Scientist: What is the target?

Colleague: An HxlR-family transcriptional regulator from Bacteroidota, possibly just one domain of it.

Scientist: The target sequence is MEITHTKESCAASRRAIQDTLEVINGKWKLLILVTLLEKPLRFKELVREIGVTPRMLSKELQDMEMNKLISRTVYQTKPIAVEYAITEHGKTLNRVLEEIKNWGMSHRNKIMREE

Our starting design, a 70-residue minibinder, is SLSIASLKSKAKDAKKEYKKLKKALKKLLKKSGDGDDDDDKKIMKYAIELFLIAFYMIELAEKIKKKKNN

Here is the predicted structure of the unmutated complex.
């Protein structure tokens, strides 16, 4: 069986890895996701909880919504209310973060057992 | 096949650890205005730990609810 590593397949893999790193290697996205795991929140509540500037938070939320990690819901109340929530897709990051922990524990056990 | 009482005990322990780590993170966020690379690494470590604990607590709550509905 031939293992297929086409130019397109390798480029797609590289982009997927980069997208993953943009999420897990960035402190603001992880902090937003953790905060939203507790409950859905409005923009000003997120600013208060995380202590990030509104400009930076707006940029991160827009990017995260585009990547379907969070959802933005507009409630037709008076006044209009906007809420952010972690999506089921965003929650799947738990699997990645768990493997980071698992590998790290296994790694520590290996190097500590050497002496 | 854990009992509801055991699941609640685990949830209580997880919540205690979550609160402890969240306090540490908030303290670090207040002081980390200097952009220290070591501070950013600590922030990311706390965020990962908090995410895992929060997700674990959600799973425990779902298991408790499921057992109550049985």
């Amino acid at each position: 069986m031939e293992i297929t590593h086409t130019k397109e397949s390798c480029a797609a893999s590289r982009r997927a890895i980069q997208d993953t790193l943009e999420v897990i290697n960035g402190k603001w996205k992880l902090l937003i996701l953790v905060t939203l795991l507790e409950k859905p929140l409005r923009f000003k509540e997120l600013v208060r909880e995380i202590g990030v500037t509104p400009r930076m938070l707006s940029k991160e939320l827009q990017d995260m919504e585009m990547n379907k990690l969070i959802s933005r819901t507009v409630y037709q109340t008076k006044p209009i209310a906007v809420e952010y929530a972690i999506t089921e897709h965003g929650k799947t990051l738990n699997r990645v973060l768990e493997e980071i922990k698992n590998w790290g524990m296994s790694h520590r056990n290996k190097i500590m057992r050497e002496e | 096949s854990l009992s509801i009482a055991s699941l609640k005990s685990k949830a209580k322990d997880a919540k205690k650890e979550y609160k402890k780590l969240k306090k540490a993170l908030k303290k670090l966020l207040k002081k980390s205005g200097d952009g220290d690379d070591d501070d950013d690494k600590k922030i990311m470590k706390y965020a990962i730990e908090l995410f895992l604990i929060a997700f674990y607590m959600i799973e425990l709550a779902e298991k408790i609810k499921k057992k109550k509905n049985n």

Where does it sit?

Colleague: Two binder helices lie across a mostly helical site, where the target's L30, L31, L33, V34, L37, L93 and L97 form a hydrophobic patch bordered by charged residues. Structures and outcomes here are all computed, with each effect judged by a prediction model's interface score and nothing measured in a lab.

Scientist: The first trial is Y18W/M44R/F55L/I58R in the binder. What happens?

Colleague: Computed binding goes down sharply. W18 loses tyrosine's hydrogen bond to the target's E38, L55 loses the target's K91, and R58 leaves its L37. R44 trades packing for a hydrogen bond to the target's N25 backbone. Lost packing may explain the drop, but no single mutation can be blamed.

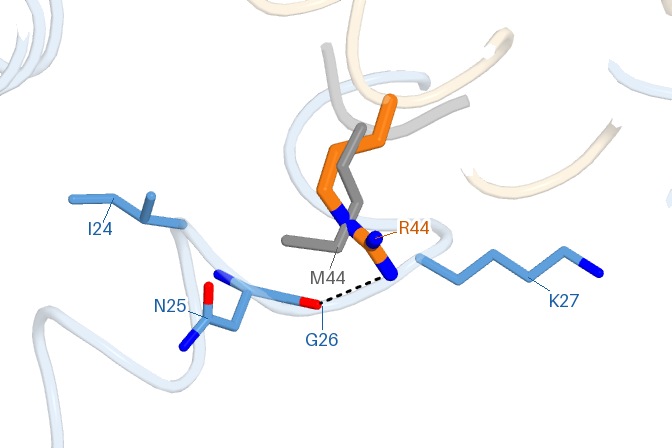
M44R near the target's N25 and K27, with the old side chain gray, the new one orange and target residues blue. These views use one predicted model apiece and draw its polar contacts as dashes; a bond that most other predictions lack is treated as absent in the text.

Scientist: What about I58L alone?

Colleague: The score is about level. Isoleucine rests against the target's L37, while leucine only grazes L37 and K91, so that second-helix contact seems dispensable.

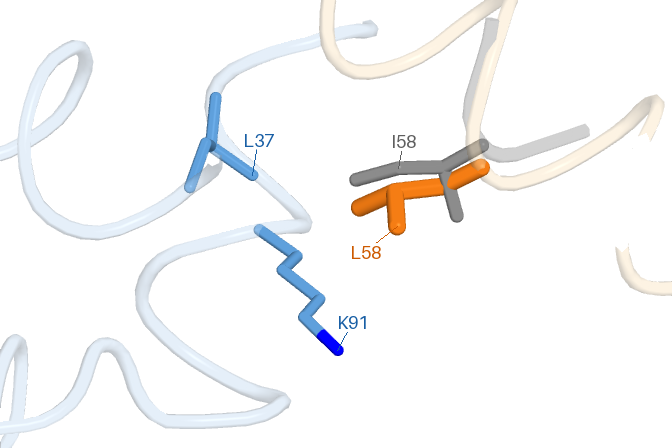
I58L with the target's L37 and K91.

Scientist: And L50K?

Colleague: It is expected to be a far weaker binder, and the model cannot place it reliably. L50 only brushes the target's V34, so direct contact explains little. Lysine may put a charge somewhere too enclosed, or disturb the binder's fold.

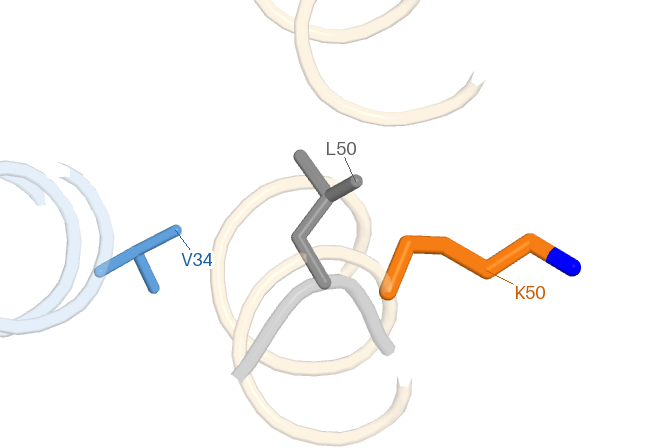
L50K, overlaid on the earlier pose, beside the target's V34.

Scientist: How does L52I fare?

Colleague: Computed binding holds steady. Both isomers lie against the target's L97, E98 and K101, so the branching seems to matter little.

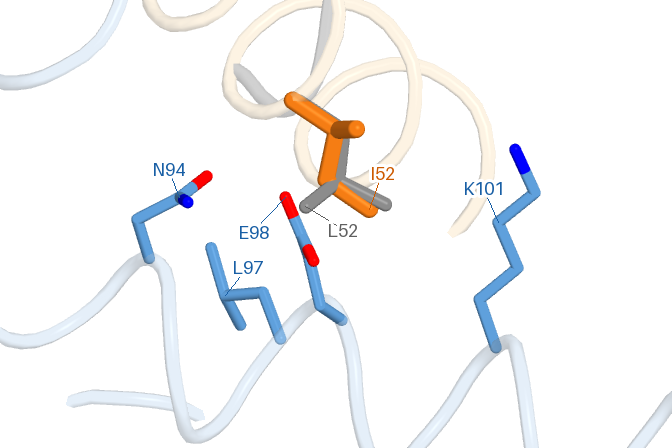
L52I near the target's L97, E98 and K101.

Scientist: Next comes S6E/L25V/L52I/I58L.

Colleague: The modelled interaction gets stronger, and this becomes the working design. Position 6 makes no lasting target contact, V25 keeps the target's L31, and I52 and L58 behave much as they do alone. The binder's Y18 and L29 newly reach the target's V34 and W28, respectively. Smaller valine may let the first helix settle closer, though no mutation is isolated as the cause.

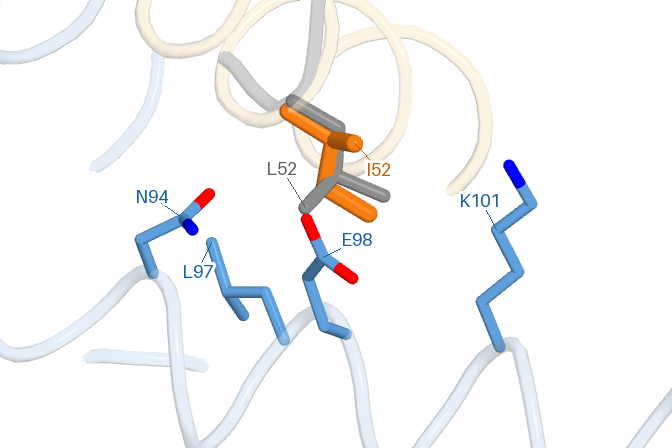
L52I beside the target's N94, L97, E98 and K101.

Scientist: On that background, what does V25L/E49A/L58V/A61V do?

Colleague: It is inferior by the score. L25 still meets the target's L31, V58 sits more snugly against its L37, and the binder's positions 49 and 61 have no regular target contact before or after. The contacts don't explain the decline.

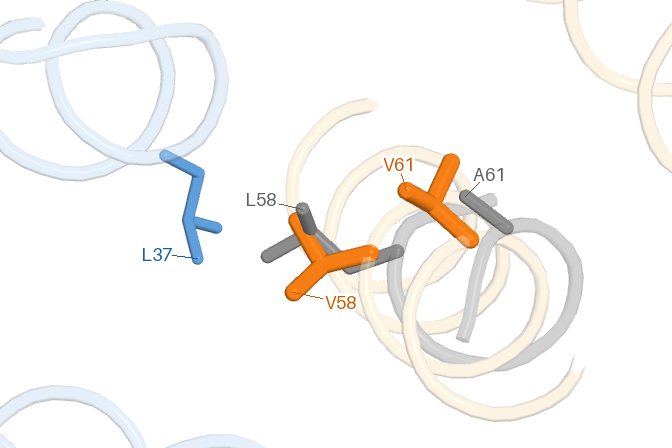
L58V and A61V with the target's L37.

Scientist: And K26N/L50I/A54R/F55H?

Colleague: Computed binding goes down a long way. N26 loses the salt bridge to the target's E49. I50 and R54 keep the target's V34 and L37, while H55 gains a hydrogen bond to its N94 but loses K91. The binder's Y18 also stops packing against the target's V34 and E38. Bulky, charged arginine replacing alanine may crowd that region, but it is only one suspect.

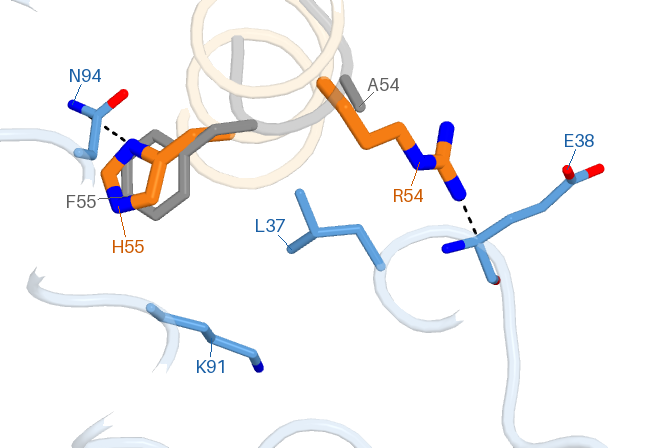
F55H and A54R near the target's L37, E38, K91 and N94.

Scientist: What does D40N do?

Colleague: The modelled interaction is essentially unchanged. A salt bridge to the target's K27 becomes a hydrogen bond, and the packing remains. A neutral polar partner seems sufficient.

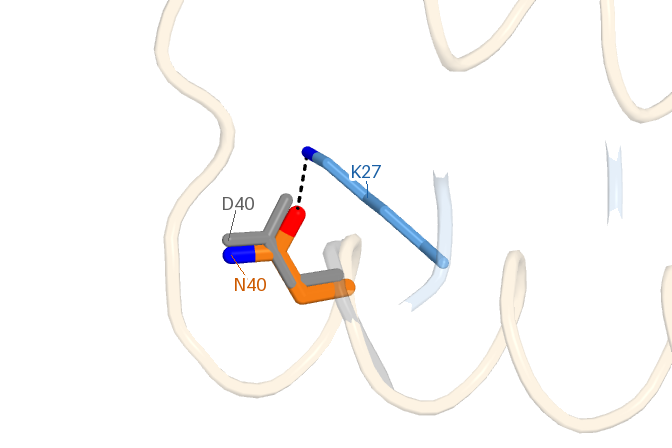
D40N with the target's K27.

Scientist: Now M44F/A47W/F51L/F55S.

Colleague: It is far inferior by the score, with no dependable placement. In the working design, M44 meets the target's N25 and K27, A47 its L30 and L31, and F55 its K91 and N94. F51 reaches L33, V34, L37, I86, L93, N94 and L97 on the target. Adding bulk at 44 and 47 while removing the rings at 51 and 55 probably spoils the fit.

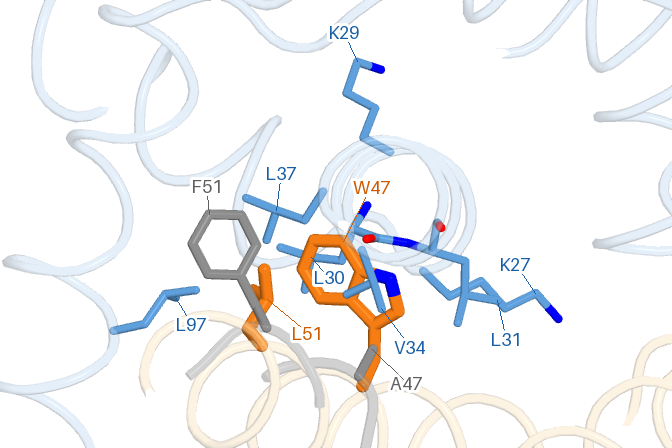
F51L and A47W, overlaid on the earlier pose, near the target's L30, L31, V34 and L97.

Scientist: What about K26E/F51E/I52K/L58K?

Colleague: The modelled interaction gets much weaker, and the binder's position is uncertain. E26 would face the target's like-charged E49, and the other mutations replace hydrocarbon with charge near its L37 and L97. Burying glutamate in F51's hydrophobic pocket is plausibly the costliest, though this trial cannot separate them.

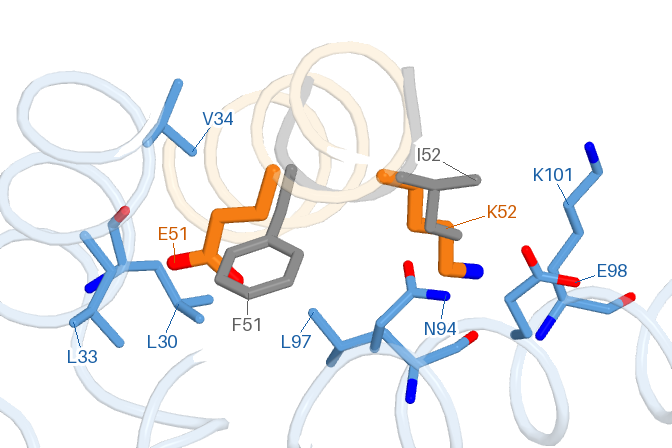
F51E and I52K, overlaid on the earlier pose, near the target's L33, V34, L97 and K101.

Scientist: Suppose we go back with I52L.

Colleague: Computed binding hardly moves. Leucine keeps the target's L97, E98 and K101. The salt bridge from the binder's K26 to the target's E49 disappears, suggesting it contributes little.

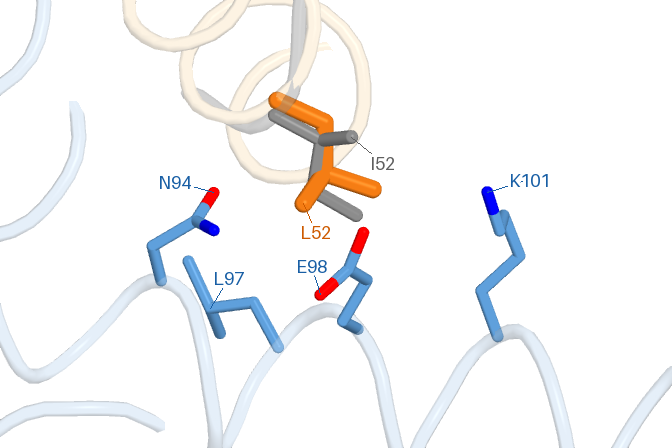
I52L with the target's L97, E98 and K101.

Scientist: And K22M?

Colleague: It is comparable by the score. This first-helix lysine forms salt bridges to the target's E38 and E49, whereas methionine just skims its V34. Such pairs often gain little when water competes for the charges, which may apply here.

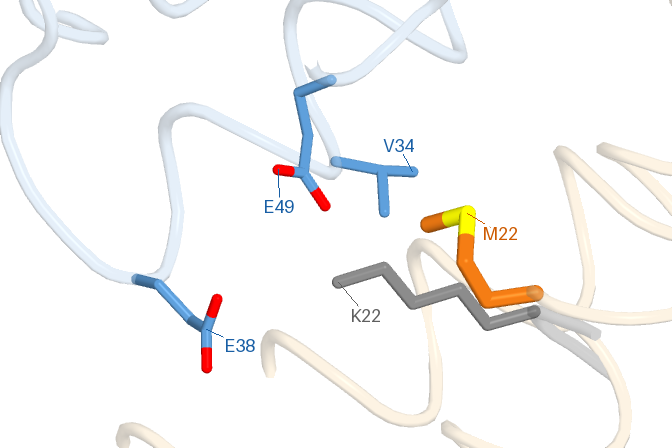
K22M near the target's V34, E38 and E49.

Scientist: How about I48V?

Colleague: It is expected to bind about as well. Valine is a carbon shorter but still reaches the target's L97, apparently enough for this position.

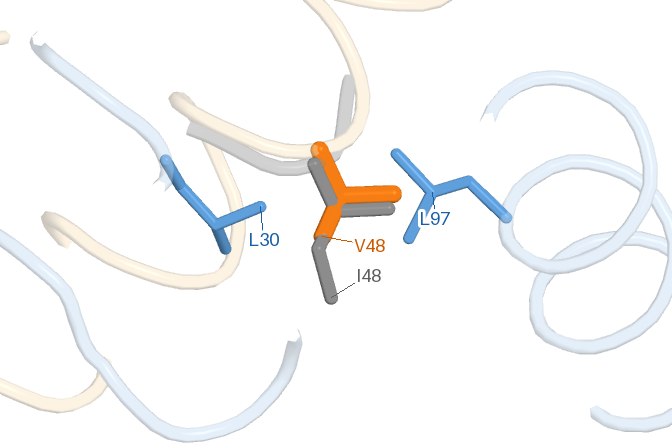
I48V with the target's L30 and L97.

Scientist: What happens with I52R?

Colleague: The score shows no real difference, so I52 stays. Arginine's long chain preserves the packing against the target's L97, E98 and K101. It adds a salt bridge to E98 but brings positive charge near K101, and those effects may cancel.

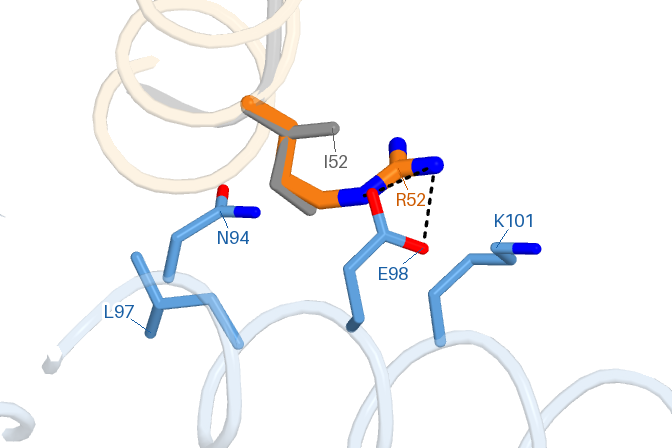
I52R near the target's L97, E98 and K101.

Scientist: Then Y18H/F51M/I52L/L58A?

Colleague: Computed binding goes down. H18 loses the target's V34 and the hydrogen bond to its E38. M51 retains the target's L33, V34, L37 and L97 but not I86, L93 or N94. L52 keeps its partners, and A58 leaves the target's L37, which the binder's F55 now meets. Thinner packing at 18 and 51 is a plausible cause.

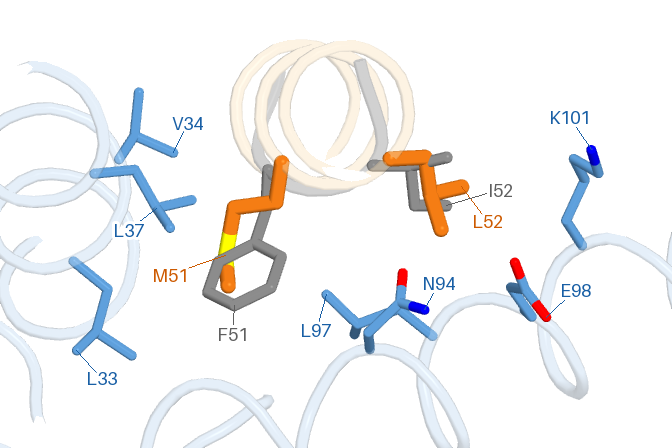
F51M and I52L near the target's L33, V34, L37 and L97.

Scientist: And M44I/I52L/F55M/L60A?

Colleague: It is expected to be a much weaker binder, with no trustworthy pose to inspect. I52L is neutral alone. The rest reshape the residue facing the target's N25 and K27, remove the ring against its K91 and N94, and shorten a leucine that may support the binder's fold. Any could contribute.

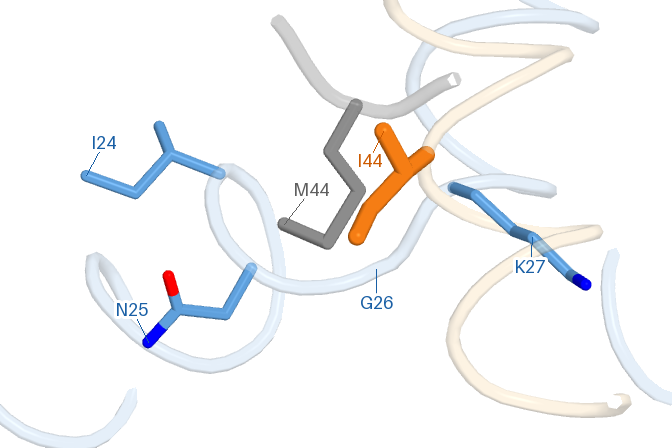
M44I, overlaid on the earlier pose, beside the target's I24, N25, G26 and K27.

Scientist: What about M44I by itself?

Colleague: Computed binding goes up, and the mutation joins the working design. Isoleucine meets the target's N25 and K27 just as methionine does, so the contacts don't explain the gain, though a compact, less flexible side chain may fit better. The previous trial's loss therefore probably involves F55M, L60A or the combination.

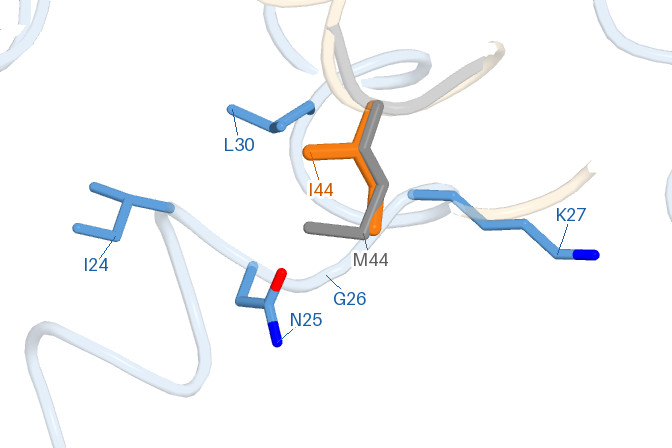
M44I near the target's N25, K27 and L30.

Scientist: And I43K?

Colleague: The modelled interaction gets far weaker. Isoleucine covers the target's K27 and L31, but lysine keeps only K27, and the binder's D40 and I44 stop packing against that residue too. Losing hydrophobic cover while placing two lysines together likely loosens this end of the interface.

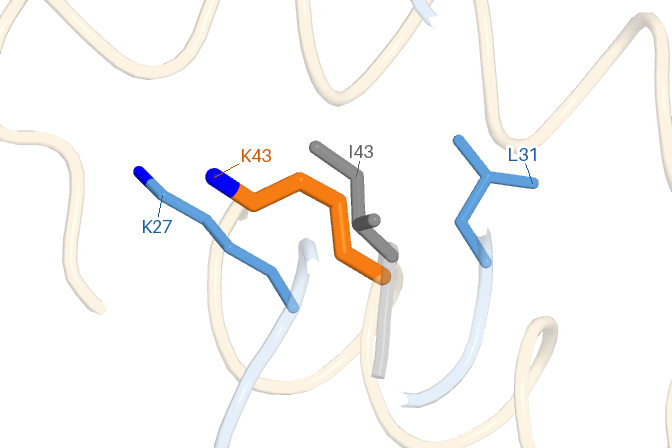
I43K with the target's K27 and L31.

Scientist: Which design comes out best overall?

Colleague: The one carrying S6E/L25V/M44I/L52I/I58L, superior to the start by the score and with a confidently predicted interface.

Its sequence is SLSIAELKSKAKDAKKEYKKLKKAVKKLLKKSGDGDDDDDKKIIKYAIELFIIAFYMLELAEKIKKKKNN

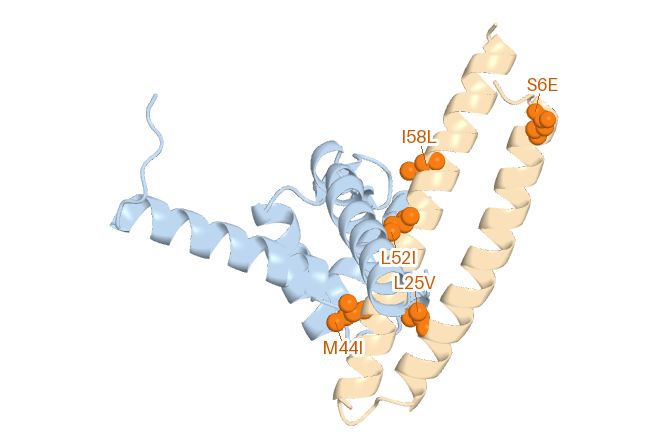
The final complex, with the target pale blue, the binder pale orange and side chains differing from the start as orange spheres.

Scientist: So what does this target want from a binder?

Colleague: The predictions favor a hydrophobic face on the second helix. F51 reaches broadly into the target's patch, flanked by small A47 and A54, with F55 against the target's K91 and N94. The first helix adds Y18 at the target's V34 and E38, and V25 at its L31. Those preferences are tentative, since these positions change only in combinations.

Single mutations give firmer support for isoleucine over methionine at 44, and for keeping hydrophobic I43 and L50. Binder positions 22, 40, 48, 52 and 58 tolerate the substitutions tried singly, and the salt bridges at 22 and 40 appear optional. The predictions argue against lysine at 43 or 50 and, less directly, against adding bulk at 47 or 54 or giving up the aromatic rings at 51 and 55.